The target is an archaeal HTH arsR-type domain-containing protein, with this sequence: MELEQLFTDQKWNILFHLSTGEFSPLQLAHKTNTTISNISQQLRLLEAAGLVKKKKISNRDKGKPRALFTLTDDYAYLISITKNFASKRLLALTDYHKAILKIWSLADAKKHPVVAQAYATLLPSLAEFDCIYIAENSKGLEMKLVFNGSKAAPQLLKDLQKEKLFTENGLLFEAIDRQSFSELKRKDASEYLVLHDPEGMIQTGNRAFKNVRNEMNGEVESK

The starting design is a 63-residue minibinder with three helices: MTEFAQYLEKLKQVKEKKENGEISEEDASDMQQALDFLAAFAAPEATPEERKEFTRTYLEIMK

A model of the two together, with the target as the first chain:
Amino acid sequence: MELEQLFTDQKWNILFHLSTGEFSPLQLAHKTNTTISNISQQLRLLEAAGLVKKKKISNRDKGKPRALFTLTDDYAYLISITKNFASKRLLALTDYHKAILKIWSLADAKKHPVVAQAYATLLPSLAEFDCIYIAENSKGLEMKLVFNGSKAAPQLLKDLQKEKLFTENGLLFEAIDRQSFSELKRKDASEYLVLHDPEGMIQTGNRAFKNVRNEMNGEVESK
Amino acid sequence: MTEFAQYLEKLKQVKEKKENGEISEEDASDMQQALDFLAAFAAPEATPEERKEFTRTYLEIMK
């Protein structure tokens, strides 16, 4: 099956709902407003493509175990087509890849490689931070580093602040200890671009991204 | 050659072609953004020096 065939409206709708949880074919039929027979057929195709998998549930309420479906992994289907360059790739997403997609959402394209480079520099030390996020203020973009008391964080911050590739291209850095972060009142997490938050200290960022896929009924948003 | 190194080499070719007038500013902008997007996903396999070189080259194309 060609990858392009995996992203028909119906298959997309199934994948969208599975991104929010695990569901039976019956539940998916209700959520997608179609028949169980159609959903079962589509799930077989998605399962054969390796995008979804069956999870057996031991259910003592009734003799037959119910099957729930879930995504096999988090994916991105990357299609780049320009003059003299074309590429497509299905990529299983790591947490790093998810942060890159968020960085790509920044409106200023000049910031994309700068912020991505700064984040890649932090990768070996991610365990030293409770979360990392981007905020915009009057001075430009600021990468906020919430650390958990690591002795290495102050030196890492100084190294980042010395790198002219970042500071001369409008990326600033601030370290915040965990207690100071906990005392801040977060009025609008949609103003933050959360790159690393394993404990979920900043909860609402996902709803702030423009998600044109919420309009899966075939209507086109003209804005 | 790693995937990141391949994207870096292509980015250098975009810079050279723009400087030589072989491609327009608009085409160079489209190509560098596509390469940046792909290279960013491959960046963990690269050395810090390769990543810095990519970013510098990218910004030089925009000038």

The site spans strands and helices of the target. The binder's second helix lies across a largely hydrophobic surface, where target Leu78, Phe85 and Leu91 come from strands and Tyr96, Ile100, Leu101 and Trp104 from a helical stretch. The binder's third helix meets a neighbouring patch around target Pro113, Val114 and Leu165. Salt bridges join binder Glu3, Asp27 and Lys52 to target Arg89, Lys83 and Glu163, respectively.

All structures and effects here come from comparing computer predictions, with nothing measured. Each round makes one substitution in the current lead, the best design so far.

Round 1 tests D36H in the binder's second helix, and predicted binding is unchanged. Asp36 rests against target Pro113, while histidine keeps that contact and also reaches target Trp104 and His112. Next door, binder Phe37 loses touch with target Leu101, so gains and losses may cancel. The starting design remains the current lead.

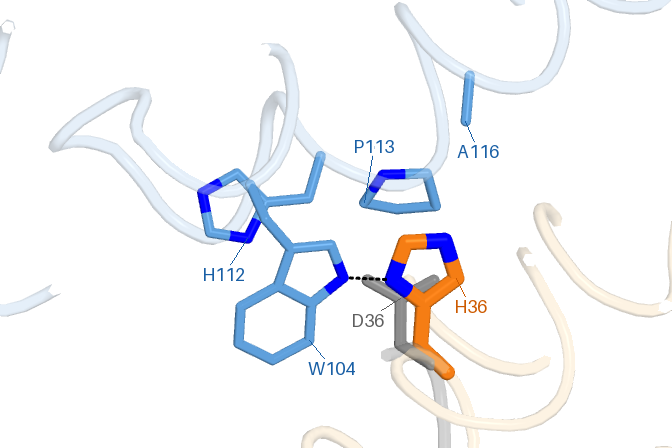
The D36H substitution, with the old side chain in gray, the new one in orange, and target Trp104, His112, Pro113 and Ala116 in blue. In every panel, a dashed line is a polar contact in that particular model; only those that persist from model to model count as bonds in the text.

In round 2, M62N, near the end of the third helix, makes no real difference to predicted affinity. Methionine lies against target Lys110, which the shorter, polar asparagine only grazes, and binder Leu59 picks up a contact with target Val114. The methionine's packing seems either minor or easily compensated. Met62 stays.

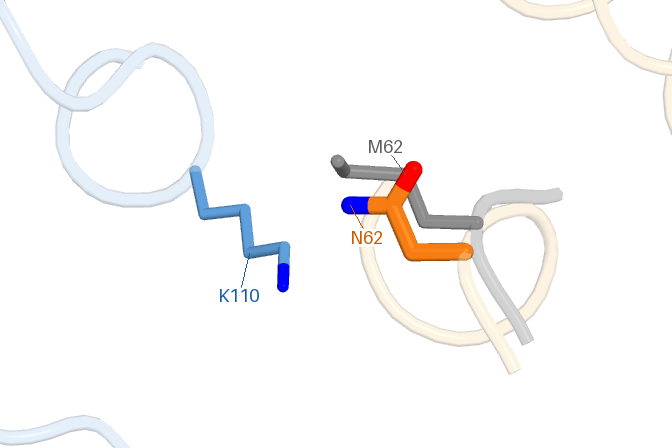
The M62N substitution beside target Lys110.

Round 3 makes L59Q in the same helix, a change that is expected to hurt. Leu59 only brushes target Lys110, Val114, Leu165 and Asn169, yet with glutamine the binder can no longer be placed reliably on the target. There are therefore no new contacts to interpret, though a flexible polar amide may be a poor match for this partly hydrophobic patch. The current lead keeps its leucine.

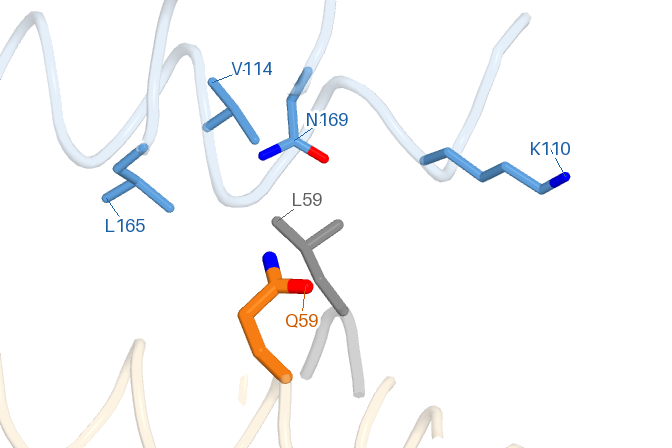
The L59Q substitution with target Lys110, Val114, Leu165 and Asn169.

With F41L in round 4, predicted binding is improved. Phe41, in the second helix, contacts target Leu78, Leu91, His97, Ile100 and Leu101. Leucine holds on to Leu91, His97 and Ile100 and gives up the others. A smaller hydrophobic side chain may settle more easily into this version of the interface, but the contacts alone do not explain the gain. F41L is carried forward into the current lead.

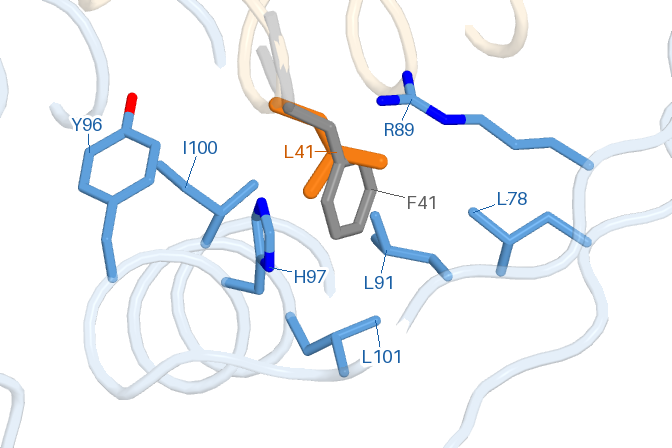
The F41L substitution among target Leu78, Leu91, His97, Ile100 and Leu101.

Round 5 tries D30S, earlier in the second helix, and predicted affinity holds steady. In the current lead, Asp30 hardly reaches target Thr82, whereas serine sits against it. Neither this closer contact nor the loss of a negative charge appears to count for much, and Asp30 is retained.

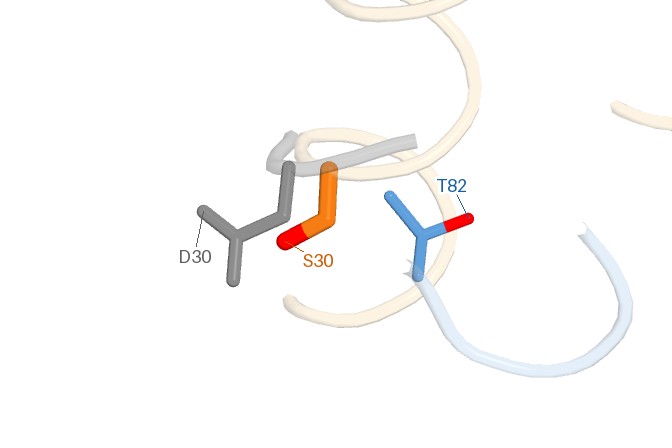
The D30S substitution next to target Thr82.

Round 6 introduces R51P in the third helix, and predicted affinity falls. Arg51 leans on target Ala120, while proline loses that contact and only skims target Gln117. Proline also lacks the backbone amide hydrogen used in helical hydrogen bonding, so the cost may come from disturbing the helix itself. The substitution is discarded.

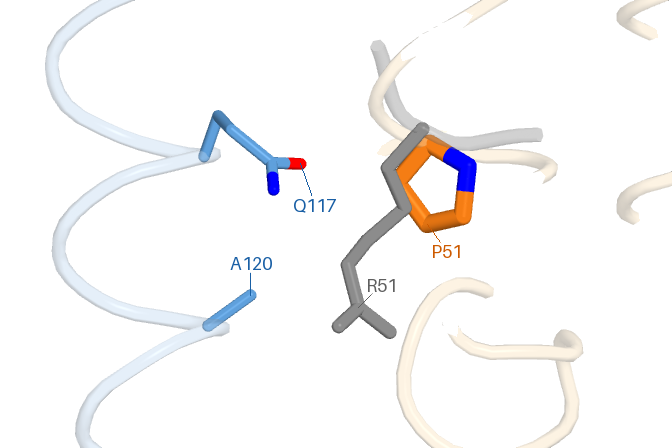
The R51P substitution with target Gln117 and Ala120.

In round 7, L38W in the second helix is expected to help a great deal. Leu38 contacts only target Phe85 in the current lead. Tryptophan spreads across the target's strands, touching Leu78, Ser80, Phe85, Ser87, Lys88 and Arg89, and forms a hydrogen bond to Ser80. Elsewhere, binder Tyr7 meets target Phe85 and binder Asp36 meets target Trp104, while binder Leu41 parts from target His97.

The likely reason for the gain is that leucine leaves much of this surface uncovered. Tryptophan's indole offers both a broad, flat face and an NH donor, which suits a patch where hydrophobic residues lie beside serines. The current lead now carries F41L and L38W.

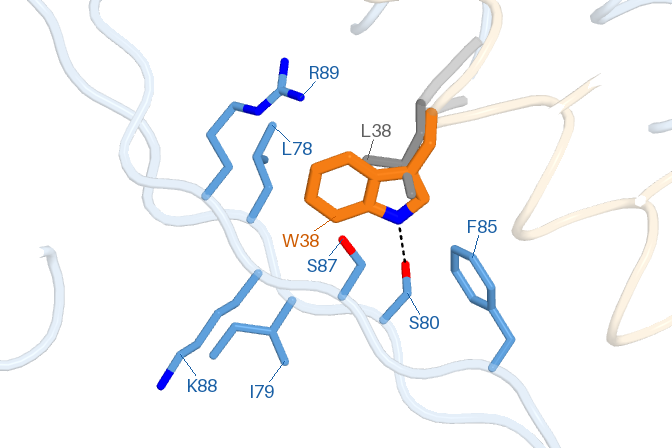
The L38W substitution with target Leu78, Ser80, Phe85, Ser87, Lys88 and Arg89.

Round 8 returns to the third helix with L59Y, and predicted affinity rises. Leu59 by now rests against target Lys110 and Val114. Tyrosine forms hydrogen bonds to the backbone of both and fits against target Pro113, Val114 and Asn169, although binder Thr55 loses its contact with target Val114.

Glutamine can also make hydrogen bonds, yet it reduces predicted binding at this position in round 3. The difference is plausibly the ring, which preserves hydrophobic packing while holding a hydroxyl within reach of the target's backbone. L59Y joins F41L and L38W in the current lead.

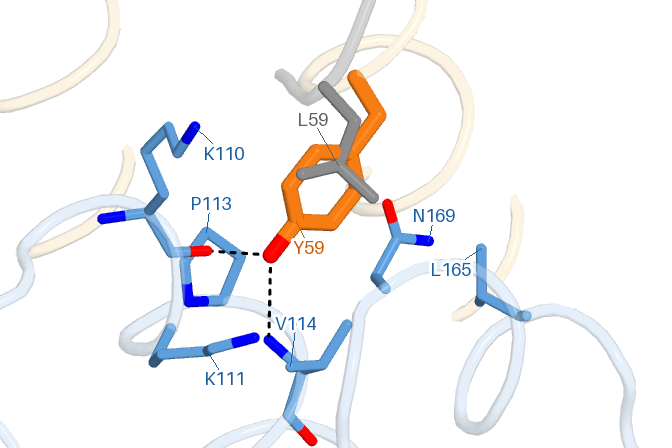
The L59Y substitution among target Lys110, Pro113, Val114, Leu165 and Asn169.

Round 9 tests L41K, and predicted binding is sharply reduced. Leu41 sits against target Leu91 and Ile100, but the lysine variant yields no trustworthy arrangement of the complex. A reasonable inference is that a charged amine would have to shed water on this hydrophobic surface with little in return. Leu41 stays.

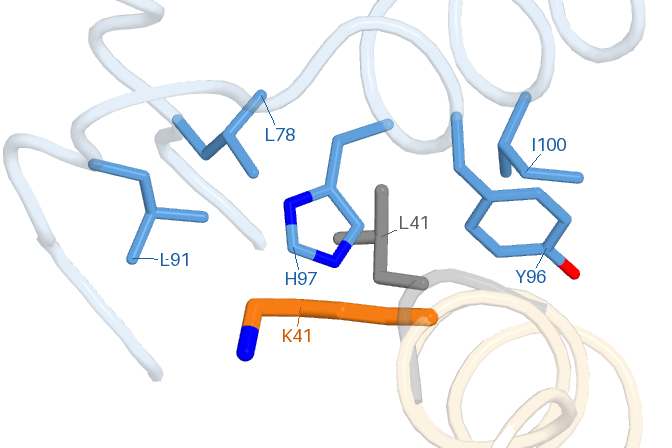
The L41K substitution with target Leu78, Leu91, Tyr96, His97 and Ile100.

In round 10, T55S in the third helix leaves predicted binding about where it is. Thr55 contacts target Pro113 and Leu165. Serine, smaller by a methyl group, keeps Leu165, loses Pro113 and forms a hydrogen bond to target Gln117, while binder Tyr59 gains contact with target Leu165. This looks like an even trade, and the current lead keeps Thr55.

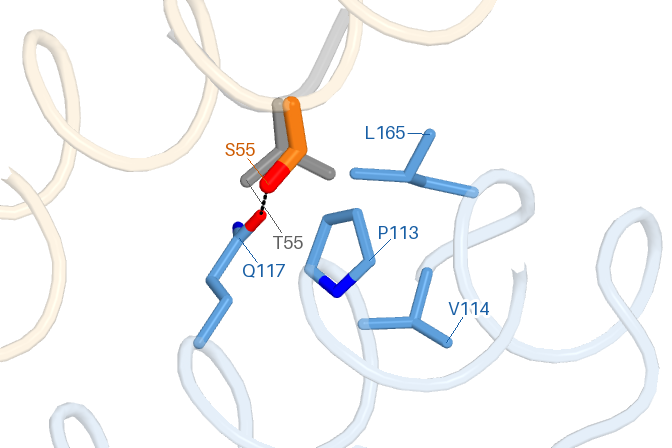
The T55S substitution near target Pro113, Val114, Gln117 and Leu165.

Round 11 makes W38R, and predicted affinity falls steeply. Of tryptophan's broad packing on the target's strands, arginine keeps only Phe85, and it exchanges the hydrogen bond to target Ser80 for one to Ser87. It also brings a positive charge close to target Arg89, and binder Leu35 loses contact with target Phe85. Lost packing and charge repulsion probably both contribute, suggesting that a long side chain with hydrogen bond donors is not enough here. Trp38 is kept.

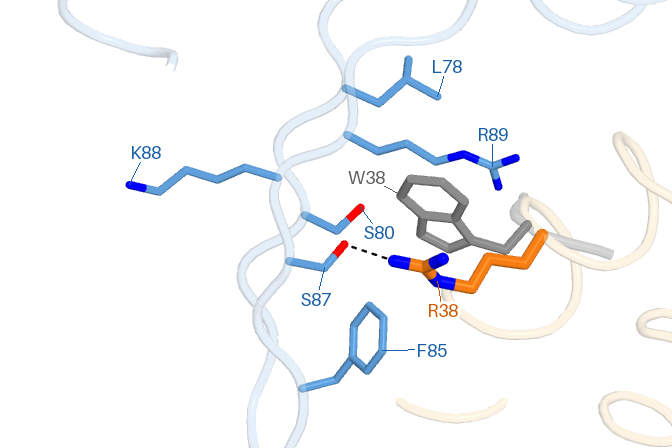
The W38R substitution with target Leu78, Ser80, Phe85, Ser87 and Arg89.

L41I, in round 12, is expected neither to help nor to hurt. Both leucine and isoleucine touch target Leu91, but isoleucine contacts target His97 in place of Ile100. The two share size and hydrophobicity, and the site seems indifferent to where the side chain branches. The current lead is unaltered.

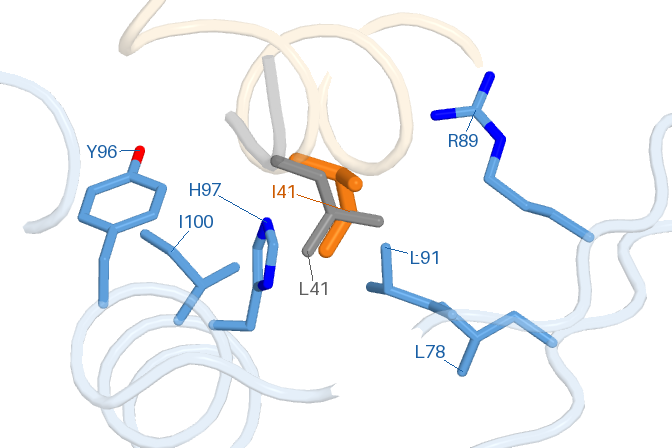
The L41I substitution among target Leu78, Leu91, His97 and Ile100.

Round 13 tries F37Y in the second helix, with no appreciable change in predicted affinity. Phe37 nestles against target Leu78, Leu101 and Trp104. Tyrosine keeps Trp104 but trades the leucines for packing and a hydrogen bond with target His112. Binder Leu41 also shifts from target Ile100 to Trp104, and binder Lys52 gains contact with target Leu165. The new interactions seem only to replace the lost ones, so Phe37 stays.

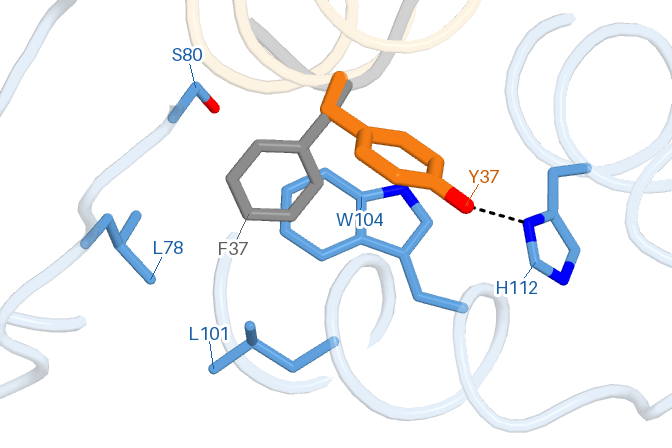
The F37Y substitution with target Leu78, Leu101, Trp104 and His112.

With R51K in round 14, predicted binding is essentially unchanged. Arginine contacts target Ala120, whereas lysine lies against target Gln117. Binder Thr55 gains a hydrogen bond to that glutamine, and binder Tyr59 loses its bond to the backbone of target Val114. Since lysine gives up Ala120 at no net cost, the proline result in round 6 more likely reflects backbone geometry than that lost contact. Arg51 is retained.

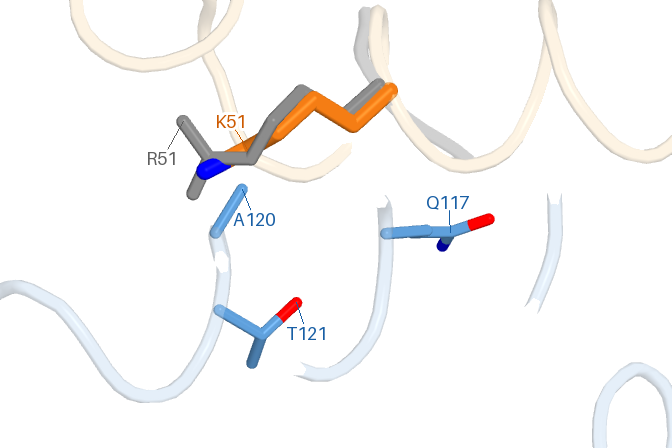
The R51K substitution beside target Gln117, Ala120 and Thr121.

Round 15 restores the starting residue with L41F, and predicted affinity stays level. Phenylalanine adds target Leu78, His97 and Leu101 to leucine's contacts with Leu91 and Ile100, and binder Thr55 gains a hydrogen bond to target Gln117. The advantage leucine shows in round 4 is no longer evident with Trp38 and Tyr59 in the binder, which suggests that a substitution's value depends on the rest of the design. The current lead keeps Leu41.

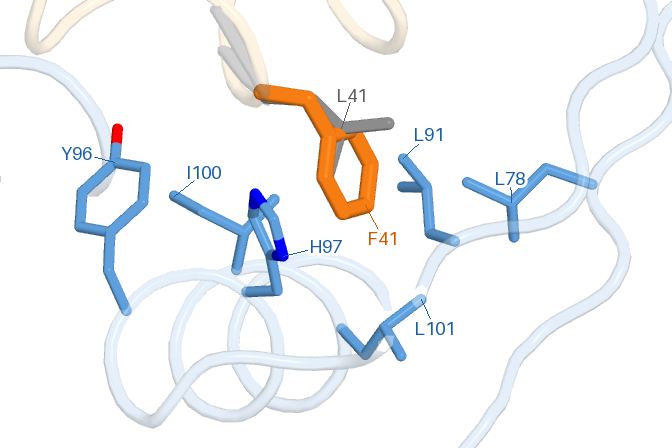
The L41F substitution among target Leu78, Leu91, His97, Ile100 and Leu101.

The best design overall carries L38W, F41L and L59Y, and its predicted binding is greatly improved over the start, with a confidently modelled interface. Its sequence is: MTEFAQYLEKLKQVKEKKENGEISEEDASDMQQALDFWAALAAPEATPEERKEFTRTYYEIMK

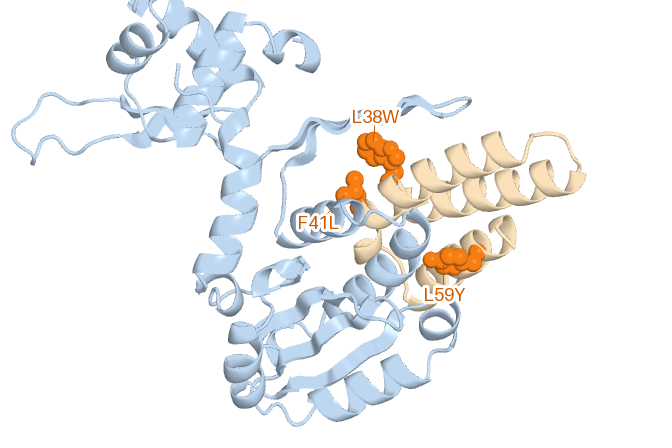
The whole final complex, with the target in pale blue, the binder in pale orange, and the side chains from L38W, F41L and L59Y as orange spheres.

For this target, the predictions favor a hydrophobic interface anchored by aromatic side chains that can also form hydrogen bonds. Binder position 38 gives the largest gain, with tryptophan covering the strands around target Phe85 and bonding to Ser80. Binder position 59 favors tyrosine, which lies against target Pro113 and Val114 and bonds to the nearby backbone. Binder position 41 needs a hydrophobic side chain facing target Leu91, and leucine, isoleucine and phenylalanine serve about equally once both anchors are present.

Binder position 37 accepts phenylalanine or tyrosine against target Trp104, and binder positions 30, 36, 55 and 62 tolerate the polar replacements tried, as position 51 tolerates lysine. The starting salt bridges persist, though their contribution is untested. The predictions argue against a positive charge at binder position 38 or 41, glutamine at 59 and proline at 51 in the third helix.